The target is a DUF6809 family protein from Lachnospiraceae.

Target sequence: MKKASKKKSILKGIIDFGMYNTLEERLRNSPEYKKSRKRVGKALKKLDDLGLSEEQMDVIDDVLTVCNENAAIYGRKAYIQGFKDAIAMILEVAE

Starting antibody Fv, numbered sequentially along each chain: VH: EVQLVQSGAEVKKPGSSVKVSCKASGYTFDSYYIHWVRQAPGQGLEWIGYILMSTGNTKYAQKFQGRVTLTSDKSTSTAYMELSSLRSEDTAVYYCARLRQRGGALHVWGQGTTVTVSS VL: DIQMTQSPSSLSASVGDRVTITCRASEHIYDLLSWYQQKPGKVPKLLIYNADDLLEGVPSRFSGSGSGTDFTLTISSLQPEDVATYYCQHYYNNLMTFGQGTRLEIK

Here is the predicted structure of the unmutated complex.
Amino acid sequence: MKKASKKKSILKGIIDFGMYNTLEERLRNSPEYKKSRKRVGKALKKLDDLGLSEEQMDVIDDVLTVCNENAAIYGRKAYIQGFKDAIAMILEVAE
Amino acid sequence: EVQLVQSGAEVKKPGSSVKVSCKASGYTFDSYYIHWVRQAPGQGLEWIGYILMSTGNTKYAQKFQGRVTLTSDKSTSTAYMELSSLRSEDTAVYYCARLRQRGGALHVWGQGTTVTVSS
Amino acid sequence: DIQMTQSPSSLSASVGDRVTITCRASEHIYDLLSWYQQKPGKVPKLLIYNADDLLEGVPSRFSGSGSGTDFTLTISSLQPEDVATYYCQHYYNNLMTFGQGTRLEIK
Repeated sequence: MKKASKKKSILKGIIDFGMYNTLEERLRNSPEYKKSRKRVGKALKKLDDLGLSEEQMDVIDDVLTVCNENAAIYGRKAYIQGFKDAIAMILEVAE
Repeated sequence: EVQLVQSGAEVKKPGSSVKVSCKASGYTFDSYYIHWVRQAPGQGLEWIGYILMSTGNTKYAQKFQGRVTLTSDKSTSTAYMELSSLRSEDTAVYYCARLRQRGGALHVWGQGTTVTVSS
Repeated sequence: DIQMTQSPSSLSASVGDRVTITCRASEHIYDLLSWYQQKPGKVPKLLIYNADDLLEGVPSRFSGSGSGTDFTLTISSLQPEDVATYYCQHYYNNLMTFGQGTRLEIK
């Protein structure tokens, strides 16, 4: 058990920095993302206006949590794939 | 009807550890975050970290990295916070709270657990 | 990390006054800001989420405004039961940050 590796992958470090720092900064300045955030807010207001019970809203909150976790997995995998594709293209051209 | 009930007050000596429990009731699903927040006497709210009950995934505030461990027991719907190497400045009320995904806010709070660290 | 700075740190006002508390984020946070009320000896209570969305059951004299970096909590007509410390809170990218708090008292 105590033999679990503490090594950090250089690739994991680059991905984490890119996703949590660089991407976040670009999203803050993205008109497209701002518009999407406004649409999310409008949808949430419509949901609140339905007057659903607290129990019903808790189920909806659970669904949102699962969807957000799924999207986070997709985003991380897409970022990794984009990085791998870029490296593969560079190596192919260098031949 | 959703409630978070925390374990009772603790008095600890410097250098020891404390483990606070937070039991959720009224939930029928396990895809929710439990956040931990503390408040020293006369001070503001300080975020410690979170755990996602369904996966056990955690994130800690940098200040607590290395001293805090968040765990969960899905079968009992209970989250745990363990803080080690206690110091007098860790004297605080420790809260658990459920994240409201709609808004990224803490709607349901536990009653708080007072942890006193004194020699 | 994003810093949340509240102003003022404390405030005294009379019943019936319009009270304004501000919160400034060190970076752009869209509308991802919540407001909490904590009465002495009580647990914090969520008032407002998404900058301006009032939680069900919160008195309509409370309102929120702002986006980006500058946010405001307003109490349109202060009541005796509004004596509390108020906190703003930001949550984005799995990080949560609270402002330092604003203590509100009655003159």

Every structure and outcome here is an in silico prediction, with binding judged from a modelled interface rather than measured.

The first trial changes heavy phenylalanine 29 to isoleucine, heavy serine 31 to threonine, heavy leucine 52 to glutamate and light leucine 32 to arginine. Computed binding goes down. The variant cannot be placed reliably, so only the old contacts can guide us. Heavy Phe29 rests against target Asp62, and heavy Ser31 grazes the same area. Heavy Leu52 lies against target Glu69 and light Leu32 near target Arg37, so both of those mutations bring like charges together, a plausible source of the loss.

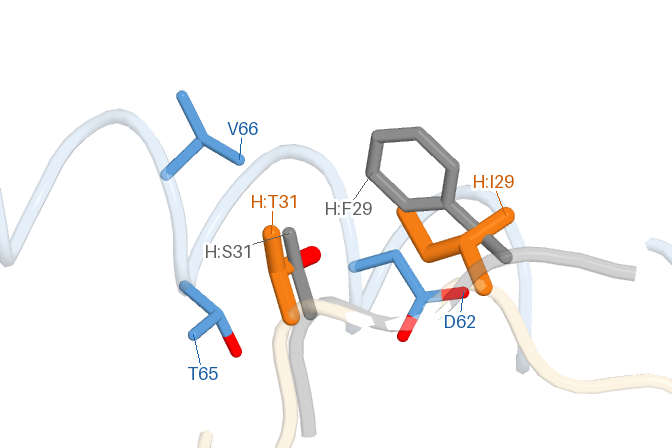
Heavy Phe29 to isoleucine and Ser31 to threonine near target Asp62, Thr65 and Val66, with old side chains gray, new ones orange and target residues blue. Here and below, any dashes link polar atoms that lie close in one sampled model; only those that persist from model to model count as bonds in the text.

Trial 2 takes heavy arginine 98 to tyrosine and light tyrosine 49 to arginine, and is predicted to weaken binding. Heavy Arg98, in CDR-H3, forms salt bridges with target Asp58 and Asp62, which a neutral ring cannot reproduce. Light Tyr49, a framework residue, hydrogen-bonds to target Asp48. Arginine might seem a natural partner for that carboxylate, but no dependable pose emerges to show whether they meet.

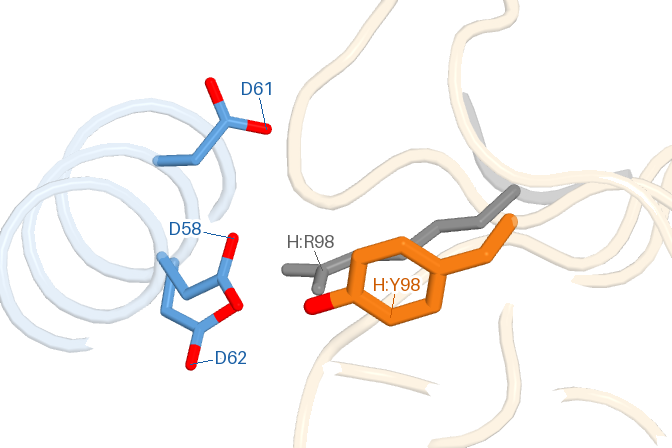
Heavy Arg98 to tyrosine, overlaid on the earlier pose, with target Asp58, Asp61 and Asp62.

In trial 3, heavy arginine 98 goes to histidine and light aspartate 53 to glutamine. The modelled interaction gets weaker, and the docking is again uncertain. Histidine is shorter than arginine and mostly uncharged, while glutamine gives up the salt bridge from light Asp53 to target Lys45. Both variants lacking heavy Arg98 fare badly, which suggests its charge matters, though neither tests it alone.

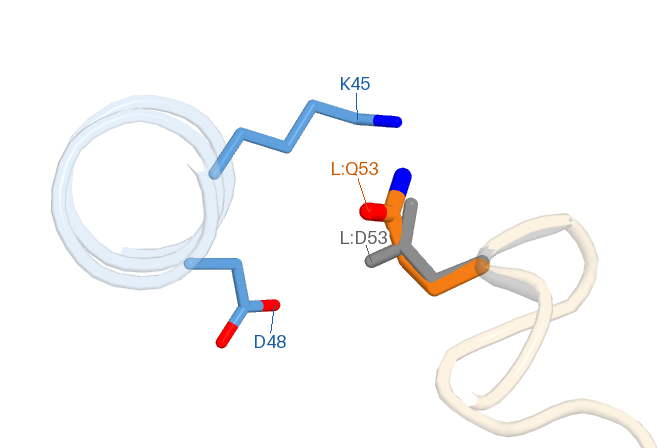
Light Asp53 to glutamine, overlaid on the earlier pose, with target Lys45 and Asp48.

Trial 4 is a single mutation in CDR-L1, light tyrosine 30 to phenylalanine. It is expected to enhance affinity, and the variant becomes the incumbent. The tyrosine hydrogen-bonds to the backbone of target Leu27 and Arg28 and lies against Arg28, Tyr33 and Lys34. Phenylalanine loses the bonds, keeps the packing and adds target Arg37. I infer that the ring does the useful work, and that the hydroxyl's bonds do not repay the cost of taking it out of water. The gain comes even though heavy Arg98 loses its salt bridge to target Asp62.

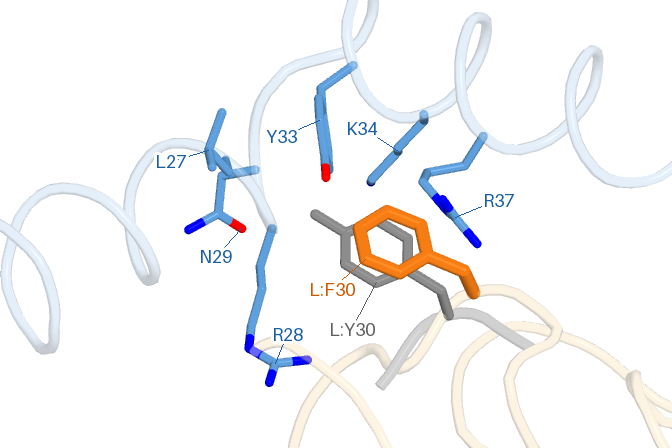
Light Tyr30 to phenylalanine among target Leu27, Arg28, Asn29, Tyr33, Lys34 and Arg37.

Trial 5 pairs heavy arginine 100 to isoleucine with light asparagine 50 to aspartate. Computed binding falls sharply, and the model finds no convincing arrangement. In the incumbent, heavy Arg100 has a salt bridge to target Asp48, and light Asn50 just brushes target Leu44. Removing a positive charge and adding a negative one near an acidic stretch of helix is probably unfavorable on both counts.

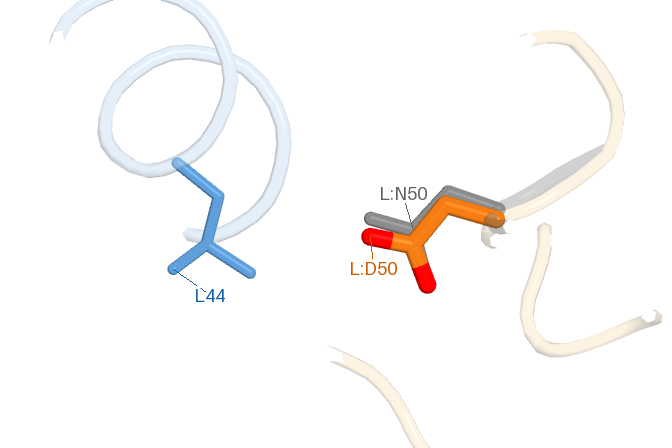
Light Asn50 to aspartate, overlaid on the earlier pose, beside target Leu44.

With heavy phenylalanine 29 to serine and heavy glycine 103 to tyrosine, trial 6 is predicted to strengthen binding, and both mutations are carried forward. The phenylalanine leans on target Val59 and Asp62; serine instead hydrogen-bonds to Asp62, a more natural way to meet a carboxylate. Heavy Gly103 only skims target Leu44, and its replacement makes no lasting contact. Nearby, heavy Ser31 settles against target Asp62, while heavy Arg100 gains a salt bridge to Asp58 and takes over packing against Asp61 from heavy Arg102. The tyrosine may be reshaping CDR-H3, but the two mutations cannot be separated.

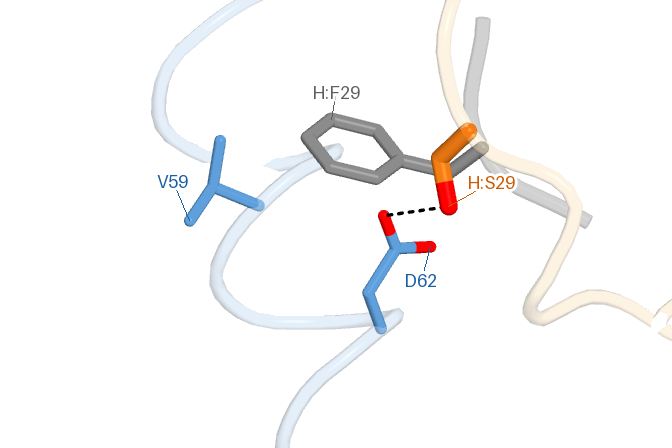
Heavy Phe29 to serine beside target Val59 and Asp62.

Trial 7 changes light phenylalanine 30 to valine and light asparagine 93 to lysine, and is expected to reduce affinity. Valine no longer holds any of the ring's contacts with target Arg28, Tyr33, Lys34 and Arg37, presumably because it is too short. In CDR-L3, the lysine touches target Glu24 but loses the asparagine's hydrogen bond to it. The missing ring looks like the larger cost.

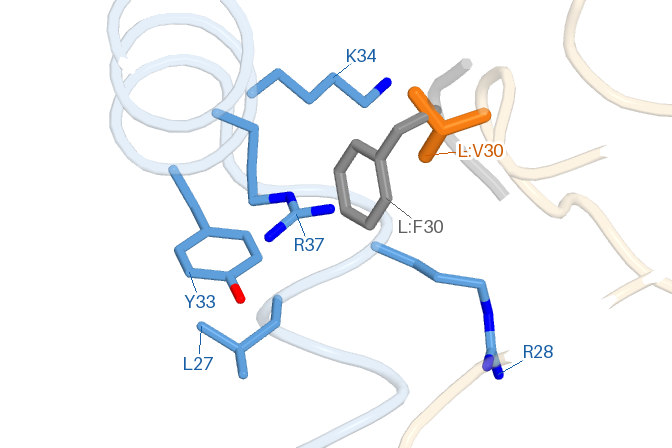
Light Phe30 to valine, with target Leu27, Arg28, Tyr33, Lys34 and Arg37.

Trial 8 combines heavy tyrosine 27 to asparagine with light asparagine 93 to lysine. The modelled interaction weakens. Heavy Tyr27 has only a glancing contact with target Asp58, whereas the asparagine hydrogen-bonds to Glu55, and this time the lysine does form a salt bridge with target Glu24. The only contact lost elsewhere is between light His28 and target Lys34, so the contacts explain little. Exposed polar pairs often gain little over their interactions with water.

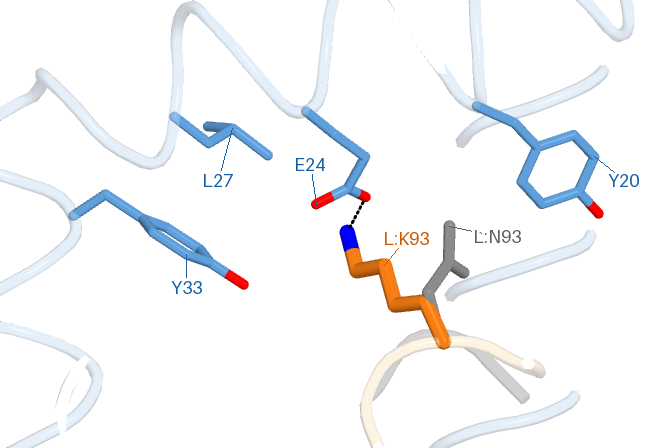
Light Asn93 to lysine near target Tyr20, Glu24, Leu27 and Tyr33.

In trial 9, heavy arginine 102 goes to methionine and heavy histidine 107 to lysine. Computed binding goes up, giving a new incumbent. The arginine has a salt bridge to target Asp48 and touches Met57. Methionine gives up the charge and nestles among target Leu44, Leu47, Asp48 and Met57, a largely hydrophobic patch that should suit it, while keeping the backbone hydrogen bond to Asp61. Heavy Lys107 forms a salt bridge with target Glu54, where histidine had no stable partner. Heavy Tyr103 now hydrogen-bonds to target Asp48, and heavy Arg100 adds contact with Met57 and a salt bridge to Asp61. Either mutation may contribute; together they seem to match charge and hydrophobicity more closely to the surface.

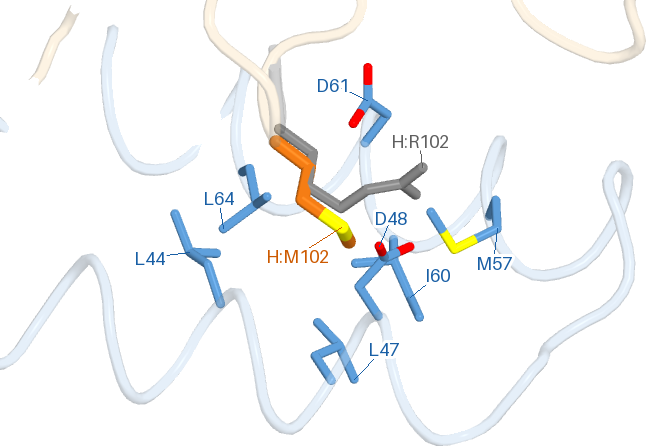
Heavy Arg102 to methionine among target Leu44, Leu47, Asp48, Met57, Ile60, Asp61 and Leu64.

Trial 10, light tyrosine 49 to phenylalanine, leaves predicted binding about the same, and the incumbent stays. The hydrogen bond to target Asp48 gives way to simple ring contact, and heavy Tyr103 picks up target Met57. The hydroxyl appears dispensable, perhaps because heavy Tyr103 also bonds to Asp48.

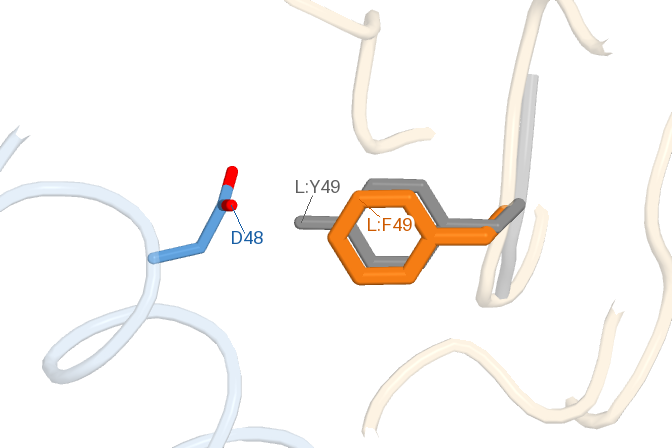
Light Tyr49 to phenylalanine beside target Asp48.

Trial 11 changes heavy leucine 52 to isoleucine, heavy arginine 100 to threonine, light tyrosine 49 to glutamate and light tyrosine 92 to serine. This is expected to reduce affinity greatly. With no trustworthy pose, blame cannot be apportioned, but much is at stake. Heavy Arg100 by now bridges target Glu54, Asp58 and Asp61, which threonine cannot do. The glutamate puts a negative charge by target Asp48, and serine removes a ring that touches and hydrogen-bonds to target Tyr33. The isoleucine, facing target Glu69, is chemically the mildest change.

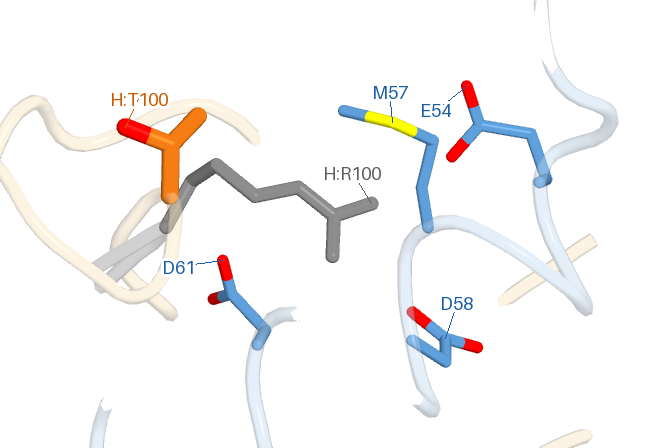
Heavy Arg100 to threonine, overlaid on the earlier pose, with target Glu54, Met57, Asp58 and Asp61.

For trial 12, light aspartate 53 and light tyrosine 92 both go to glutamate, and computed binding drops. Each finds a salt bridge: light Glu53 with target Lys45, which the aspartate now hardly reaches, and light Glu92 with target Arg28. But the tyrosine's hold on target Tyr33 disappears, along with packing of heavy Tyr103 against target Asp48, light His28 against Lys34 and light Phe30 against Arg37. The new charge pairs apparently do not compensate for that lost ring contact.

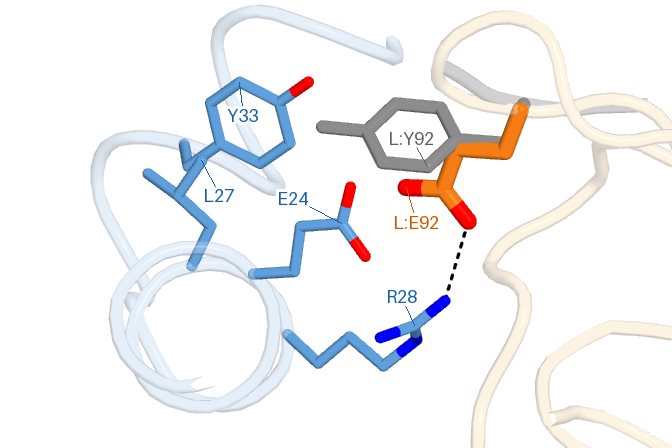
Light Tyr92 to glutamate, with target Glu24, Leu27, Arg28 and Tyr33.

Trial 13 takes heavy leucine 52 to valine and light tyrosine 92 to tryptophan. The pair is predicted to weaken binding. Valine still touches target Glu69, and tryptophan lies against target Tyr33 and Arg37 without the tyrosine's hydrogen bond. The heavy chain gains contacts with target Glu69 and Asp61, but heavy Tyr103 loses its packing against Asp48, and light His28 loses both Lys34 and its backbone bond to Arg28. The Fv may be sitting slightly differently, and either mutation could be responsible.

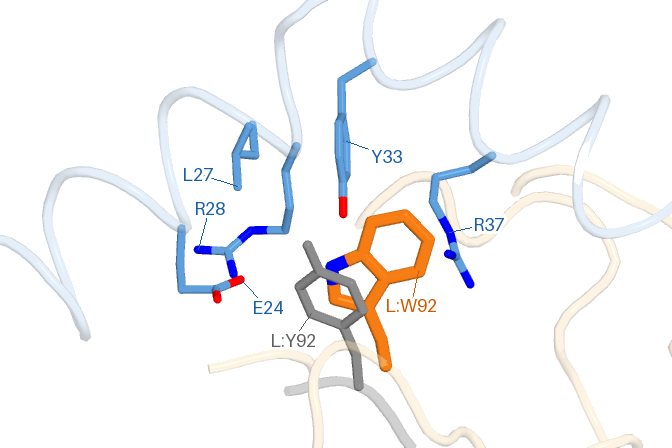
Light Tyr92 to tryptophan, with target Glu24, Leu27, Arg28, Tyr33 and Arg37.

Heavy serine 31 to glycine and light tyrosine 92 to isoleucine make up trial 14, in which the modelled interaction gets weaker. Glycine trades side-chain contact with target Asp62 for backbone hydrogen bonds to Asp62 and Thr65. Isoleucine makes no persistent contact, and the bonds from light His28 to target Arg28 and from light Asn93 to target Glu24 vanish too. Hydrophobicity alone seems insufficient at light position 92.

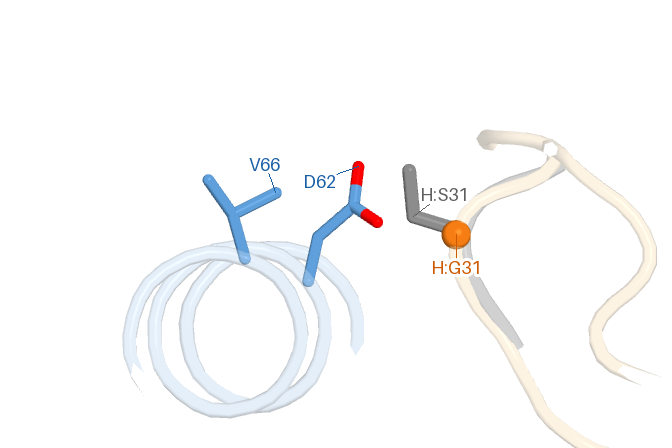
Heavy Ser31 to glycine near target Asp62 and Val66.

Trial 15 changes light asparagine 93 to arginine, with essentially no effect on computed binding, so it is not kept. Arginine replaces the hydrogen bond to target Glu24 with a salt bridge and also reaches Tyr20. As with lysine earlier, a positive charge here brings no evident reward, perhaps because fixing a long, flexible side chain offsets the attraction.

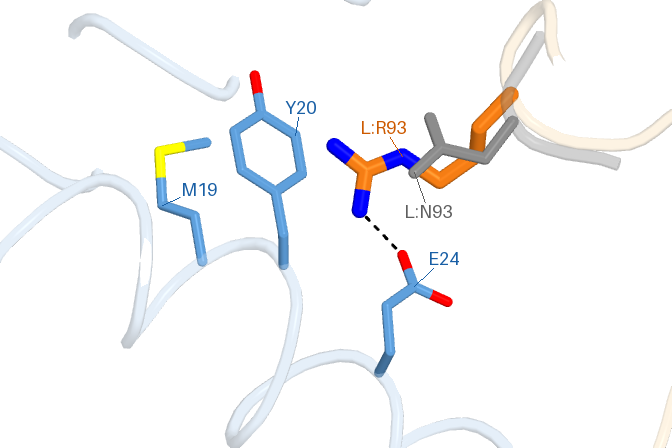
Light Asn93 to arginine near target Met19, Tyr20 and Glu24.

Trial 16 brings together heavy aspartate 30 to threonine, heavy alanine 105 to serine, light aspartate 53 to asparagine and light tyrosine 92 to tryptophan. The set is expected to enhance affinity and becomes the incumbent. The tryptophan now keeps the hydrogen bond to target Tyr33 and spreads across Glu24, Leu27, Arg28 and Tyr33. Light Asn53 rests against target Lys45, which the aspartate scarcely met. Neither heavy position has a steady contact before or after, though removing aspartates may ease repulsion from the target's acidic residues. The broad indole contact is an attractive explanation, but tryptophan sat differently in trial 13, so its value probably depends on the accompanying mutations.

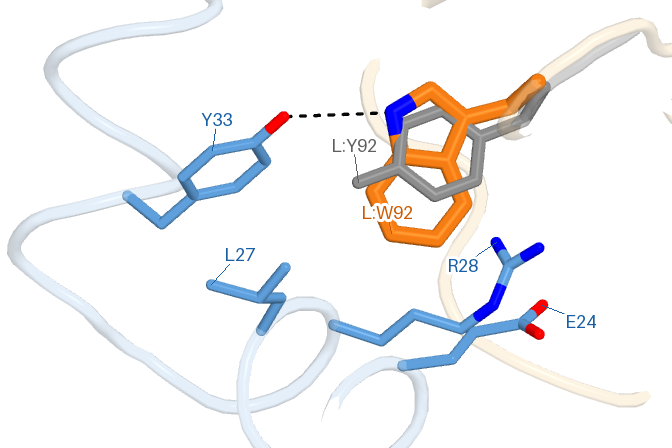
Light Tyr92 to tryptophan, with target Glu24, Leu27, Arg28 and Tyr33.

Trial 17 tests heavy serine 31 to glycine alone. The modelled interaction is about as strong as before, and serine stays. Contact with target Asp62 becomes marginal, heavy Leu52 gains target Thr65, and heavy Met102 exchanges target Leu44 for Ile60. This tolerance points to light Ile92 as the likelier problem in trial 14, although the background has since changed.

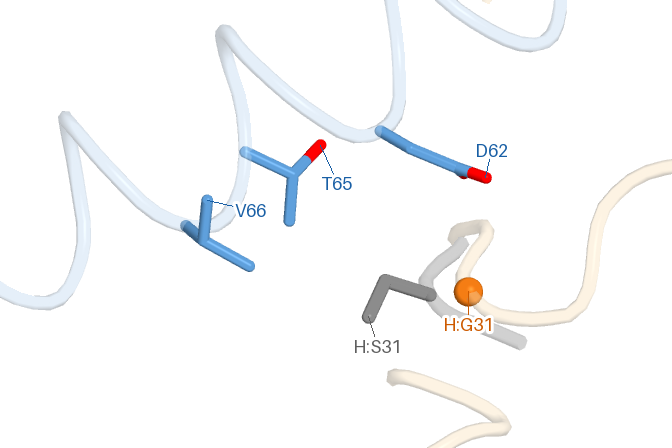
Heavy Ser31 to glycine near target Asp62, Thr65 and Val66.

The best design is therefore that of trial 16, with a confidently modelled interface and predicted binding far stronger than at the start. It carries heavy Ser29, Thr30, Met102, Tyr103, Ser105 and Lys107, and light Phe30, Asn53 and Trp92.

Final sequence: VH: EVQLVQSGAEVKKPGSSVKVSCKASGYTSTSYYIHWVRQAPGQGLEWIGYILMSTGNTKYAQKFQGRVTLTSDKSTSTAYMELSSLRSEDTAVYYCARLRQMYGSLKVWGQGTTVTVSS VL: DIQMTQSPSSLSASVGDRVTITCRASEHIFDLLSWYQQKPGKVPKLLIYNADNLLEGVPSRFSGSGSGTDFTLTISSLQPEDVATYYCQHYWNNLMTFGQGTRLEIK

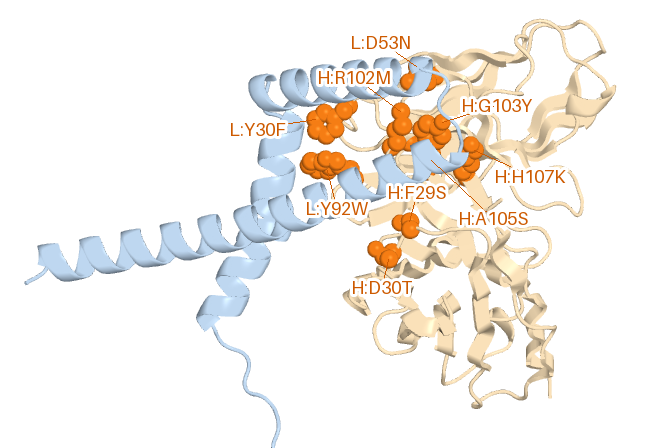
The final complex, with the target pale blue, the binder pale orange and side chains that differ from the start as orange spheres.

Against this helical target, the predictions favor positive charge facing the acidic run of Glu54, Asp58 and Asp61, supplied by heavy Arg98, Arg100 and Lys107. Hydroxyls from heavy Tyr27 and Ser29 meet target Asp62. The neighboring patch of target Leu44, Leu47, Met57 and Leu64 suits a flexible hydrophobic side chain such as heavy Met102, with the backbone of heavy residues 101 and 102 bonded to target Asp61, and heavy Tyr103 and light Tyr49 attending to target Asp48.

On the light chain, they favor aromatic rings against the surface running from target Glu24 to Arg37: phenylalanine at position 30, and tyrosine or, in the right context, tryptophan at 92. Heavy position 31, light position 93 and the hydroxyl of light Tyr49 allow some latitude. The changes to avoid, judging mostly from combined mutations, are removing heavy Arg98 or Arg100, placing like charges face to face, and giving up the rings at light 30 and 92 for smaller side chains or a new salt bridge.